Designing a minibinder against a Brevundimonas HTH merR-type domain-containing protein

The target is an HTH merR-type domain-containing protein from Brevundimonas.

Target sequence: MSNPVIRRSEMLRLVGIGARQFDAMLHRDQLPWPKREASRGWAEFSTDDAFRLAITWALVGMGQGYDDATNLVRVNYELVSKRRGKVGEDLFFGVFLTRLKSEDEAVRTHLAVAAPWSELPCEMARLRDLVSSGEPIIAHTFVNATETMRDLLANADREGLVDRSLKTLARKVGAL

Starting binder: MTEKEEKEKEKEKAARILIKKVEKMLEEGEDPADIAIVLNVIKIMGVKNEEIKKLVEELSEEVKRLAS

All structures and binding effects described here are computational predictions, and none is an experimental measurement.

1. The first variant carries I17M, in the binder's first helix, where the isoleucine rests against L100 on a target strand. Predicted affinity increases greatly. Methionine keeps L100 and also reaches the target's S102, probably because a longer, unbranched side chain can lie further along the strand. Elsewhere, binder E10 and K21 settle against target V107 and L130, and binder D34 forms a salt bridge with target R126, while binder V41 and I44 let go of target V131 and N76. This variant becomes the template.

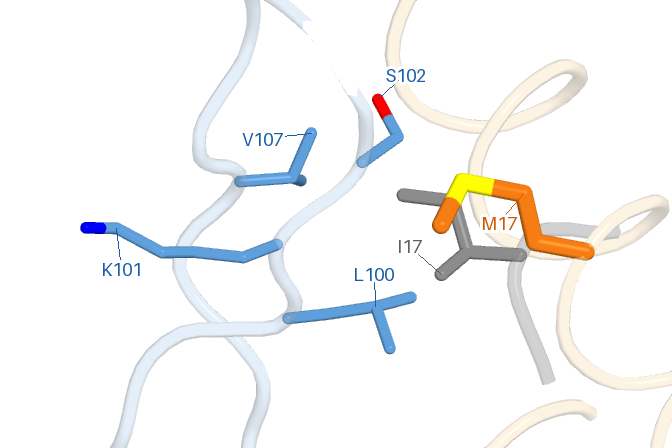
I17M beside target L100, K101, S102 and V107, with the old side chain in gray, the new one in orange and target residues in blue. These views use one predicted model apiece and draw its polar contacts as dashes; only those that persist from model to model count as bonds in the text.

2. E10Q removes a charge from the first helix, where the glutamate lies against target V107. The variant ranks about the same as the template, which stays as it is. Glutamine makes the same contact, suggesting that the charge matters little here.

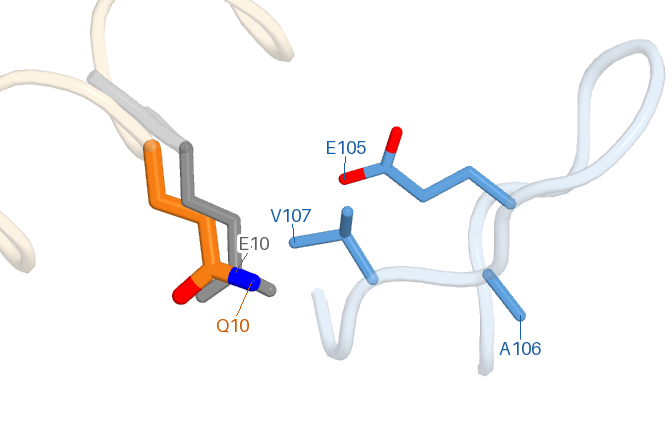
E10Q with target E105, A106 and V107.

3. In the second helix, M45I replaces a methionine that only grazes target T109. The calculation disfavors it, and it is dropped. Isoleucine brushes target L100 and T109, while binder L18 and V38 lose target V131, binder V41 gains it, and binder I44 loses target H110. The branched side chain may disturb the neighboring packing in this template.

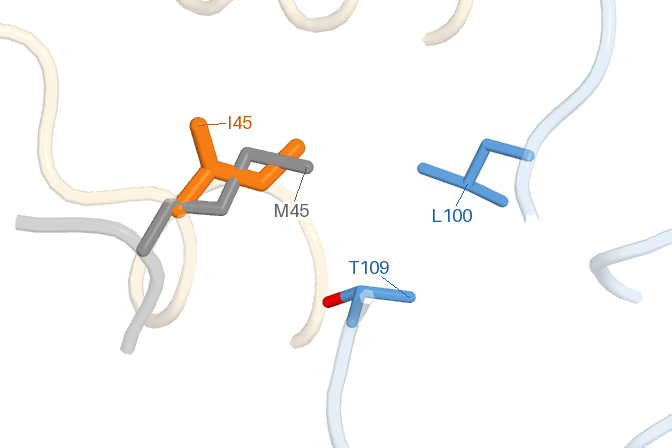
M45I with target L100 and T109.

4. N40R changes a second-helix asparagine that sits against target V75 and hydrogen-bonds to target N76. This variant is predicted to bind far more weakly. Arginine keeps both interactions and adds packing against N76, but binder L18 and V38 give up target V131 to binder V41, and binder K21 leaves target L130. Accommodating so long a side chain may shift the rest of the interface. The template keeps N40.

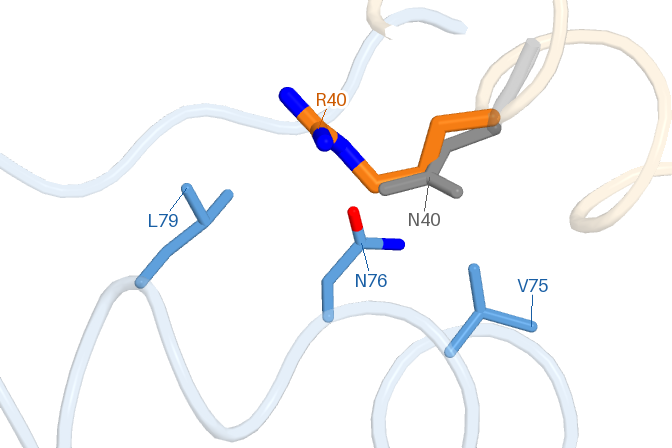
N40R with target V75, N76 and L79.

5. D34E lengthens a second-helix acid that pairs with target R126 and leans on target L130. It ranks worse and is not kept. Glutamate still meets L130 but loses the salt bridge, and binder L18, K21 and V38 lose contacts around target L130 and V131. The extra methylene probably puts the carboxylate in the wrong place for the arginine.

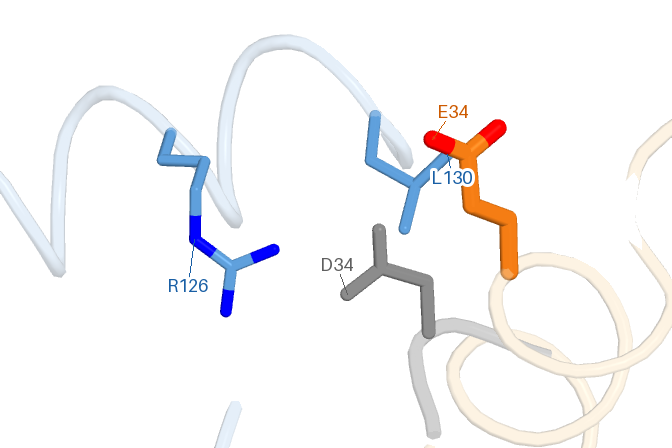
D34E with target R126 and L130.

6. I37Q puts a polar side chain in the second helix, where isoleucine touches target L127 and L130. Predicted affinity is essentially unchanged, so I37 stays. Glutamine trades those leucines for target L79 and a hydrogen bond to target R126. The new interactions seem to make up for the lost hydrophobic ones.

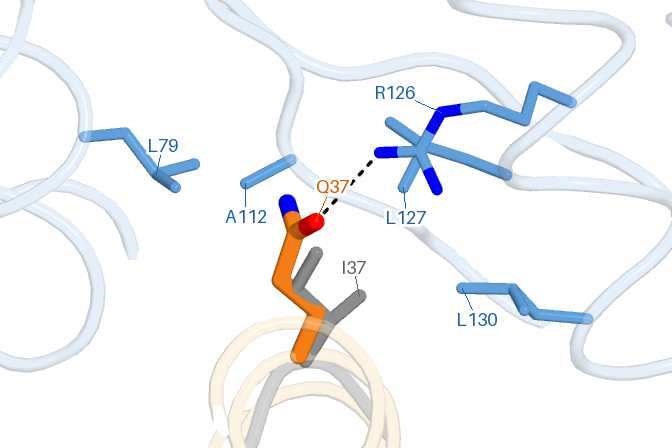
I37Q with target L79, A112, R126, L127 and L130.

7. With D34Q, the aspartate that contacts target R126 and L130 becomes a neutral amide. The edit is computed to be strongly unfavorable and is discarded. Glutamine retains L130 without the salt bridge. Binder E10, K21 and I37 also lose contacts, though binder V41 and I44 gain some. Since the similarly sized glutamate costs less, a negative charge near R126 probably helps even without a direct pairing.

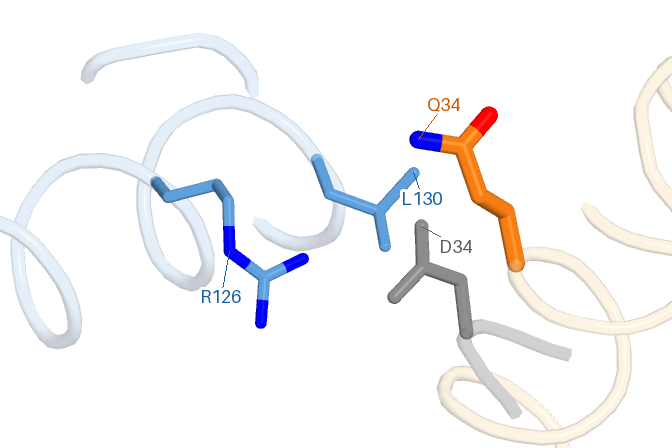
D34Q with target R126 and L130.

8. V38D introduces an acid at a second-helix position that rests on target V131. Predicted affinity decreases sharply. The binder shifts its pose, leaving the aspartate only in faint contact with target L130. Binder K4 and K7 find salt bridges to target D67 and D68, but binder K21 comes away from L130 and V131, and binder D34 from target R126. A carboxylate is likely too costly to bury against this hydrophobic patch, and the template keeps its valine.

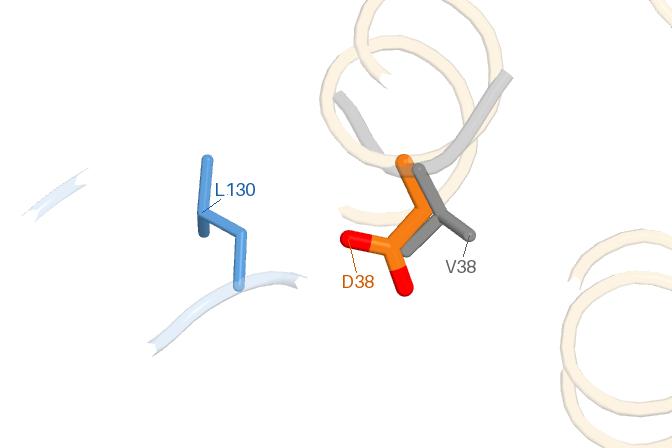
V38D with target L130, showing the old binder laid onto the new pose.

9. K43N shortens a second-helix lysine that lies along target V75. The variant ranks much worse and is set aside. Asparagine only skims target N71 and V75. Binder L18, K21 and D34 lose interactions with the target helix carrying R126, L130 and V131, while binder V41 and I44 pick up contacts. Lysine's long aliphatic stem probably covers V75 in a way that a short amide cannot.

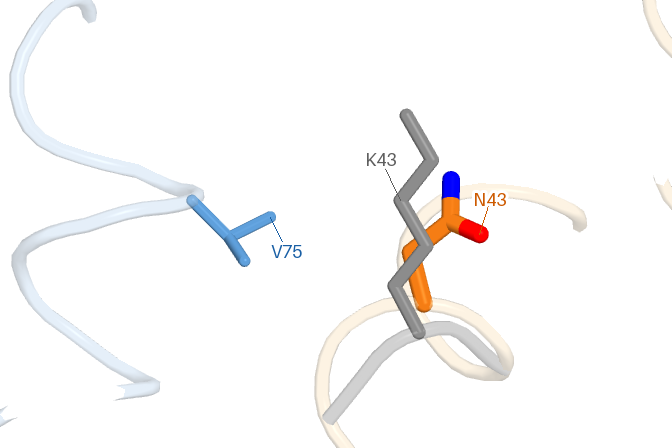
K43N with target V75.

10. Back in the first helix, K13V replaces a lysine that both lies against target E105 and forms a salt bridge with it. The calculation strongly disfavors this edit, so K13 remains. Valine touches target E105 and V107 without any charge pairing, and binder E10, K21 and D34 lose interactions as well. Valine's short reach or poor helix propensity could contribute, but the contacts do not establish the cause.

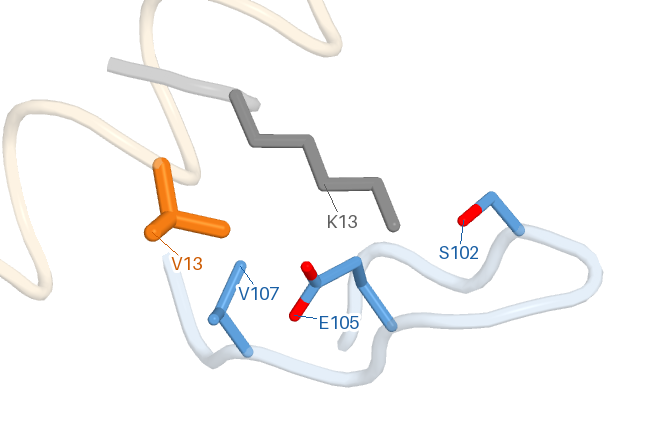
K13V with target S102, E105 and V107.

11. D34L puts a hydrophobic residue in place of the aspartate next to target R126 and L130. The variant is predicted to bind much more weakly and is not carried forward. Leucine cannot pair with R126 and hardly reaches even L130. Binder E10, K21 and I37 lose contacts, and gains at binder K7, M17 and V41 evidently do not compensate. As with glutamine, removing the charge appears costlier than moving it.

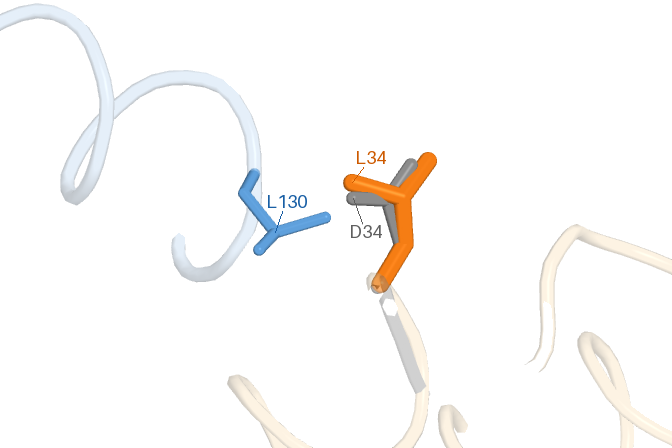
D34L with target L130, showing the old binder laid onto the new pose.

12. I44S shrinks a second-helix isoleucine that contacts target L72, V75 and H110 and has a backbone hydrogen bond with target N71. Predicted affinity increases. Serine exchanges those contacts for a hydrogen bond to target N76. Binder M45 now makes a backbone hydrogen bond with N71, binder K11 pairs with target D68, and binder V41 meets target V131. A small polar residue may let the helix seat better along this partly polar surface. The gain comes despite the loss of the salt bridge from binder D34 to target R126, and of contacts from binder K21 to target L130 and binder I37 to target L127. This variant, with I17M and I44S, becomes the template.

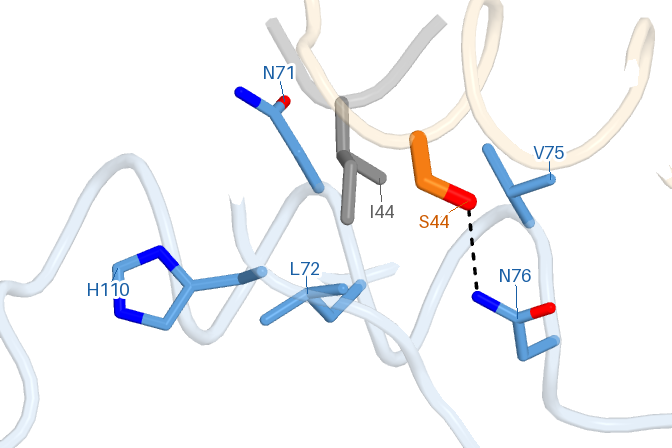
I44S with target N71, L72, V75, N76 and H110.

13. L18F enlarges a first-helix leucine lying between target L100 and V131. It ranks far worse than the template, which keeps L18. Phenylalanine holds both contacts and adds target T109, and binder I37 regains target L127, but binder V41 loses target L111. The ring may be too bulky for the space, so that extra contacts come at the expense of fit.

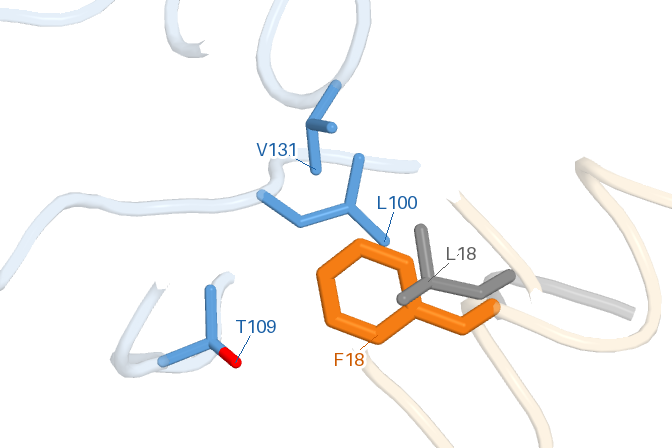
L18F with target L100, T109 and V131.

14. K13I substitutes isoleucine for the lysine paired with target E105. The calculation finds little difference, and the template is unchanged. Like valine, isoleucine touches target E105 and V107 and makes no salt bridge, so that bridge is not essential here. Its larger surface may compensate better than valine's, but the two edits are made in different templates, and the contacts do not explain the gap.

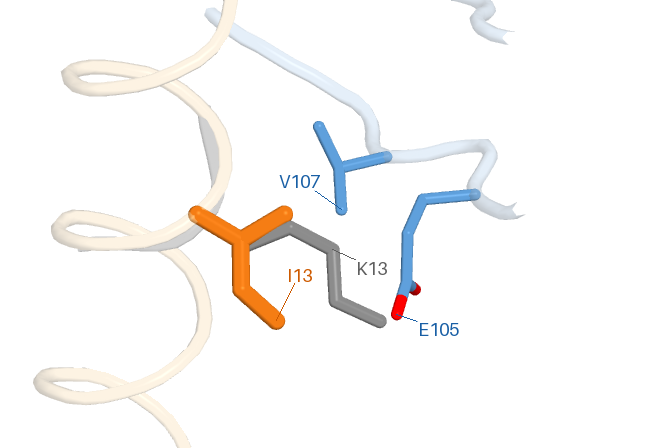
K13I with target E105 and V107.

15. M45I is now made alongside S44, where the methionine has a backbone hydrogen bond with target N71. The variant ranks level with the template and is not adopted. Isoleucine sits at the fringe of target N71 and T109, while binder K43 and S44 take over backbone hydrogen bonding with N71. The contrast with variant 3 suggests that a smaller neighbor at position 44 makes the branched side chain easier to accommodate.

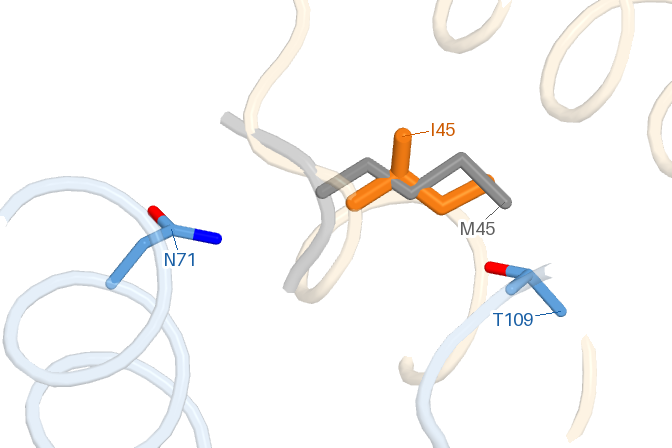
M45I with target N71 and T109.

The best design overall is variant 12, carrying I17M and I44S. It ranks far better than the starting binder, and its interface is predicted with confidence.

Final binder: MTEKEEKEKEKEKAARMLIKKVEKMLEEGEDPADIAIVLNVIKSMGVKNEEIKKLVEELSEEVKRLAS

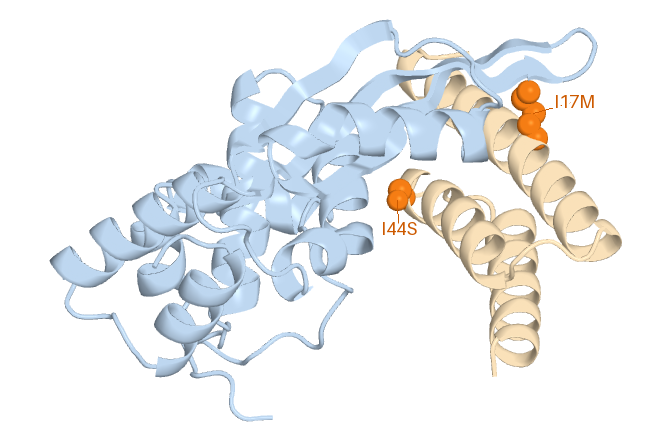
The final complex, with the target in pale blue, the binder in pale orange and the side chains that differ from the start as orange spheres.

The predictions favor a binder that covers the target's hydrophobic surface at L100, L111, L130 and V131 with well-fitted aliphatic side chains. On the binder, that means a long, flexible methionine at 17 reaching along target L100 to S102, leucine at 18, and valine at 38, with V41 completing the packing. Along the target helix bearing N71, V75 and N76, they favor compact hydrogen-bonding residues at binder N40 and S44, plus the long side chain of K43 over V75.

Near target R126, aspartate is the preferred residue among those tried at binder position 34, although its salt bridge is absent from the final model. Binder K13 pairs with target E105, but isoleucine does about as well in the final template. Glutamine is tolerated at binder positions 10 and 37, as is isoleucine at 45 once S44 is present. The edits computed to be most harmful, and so the ones to avoid, add bulk at 18 or 40, put an acid at 38, remove the charge at 34, or shorten the lysines to valine at 13 or asparagine at 43.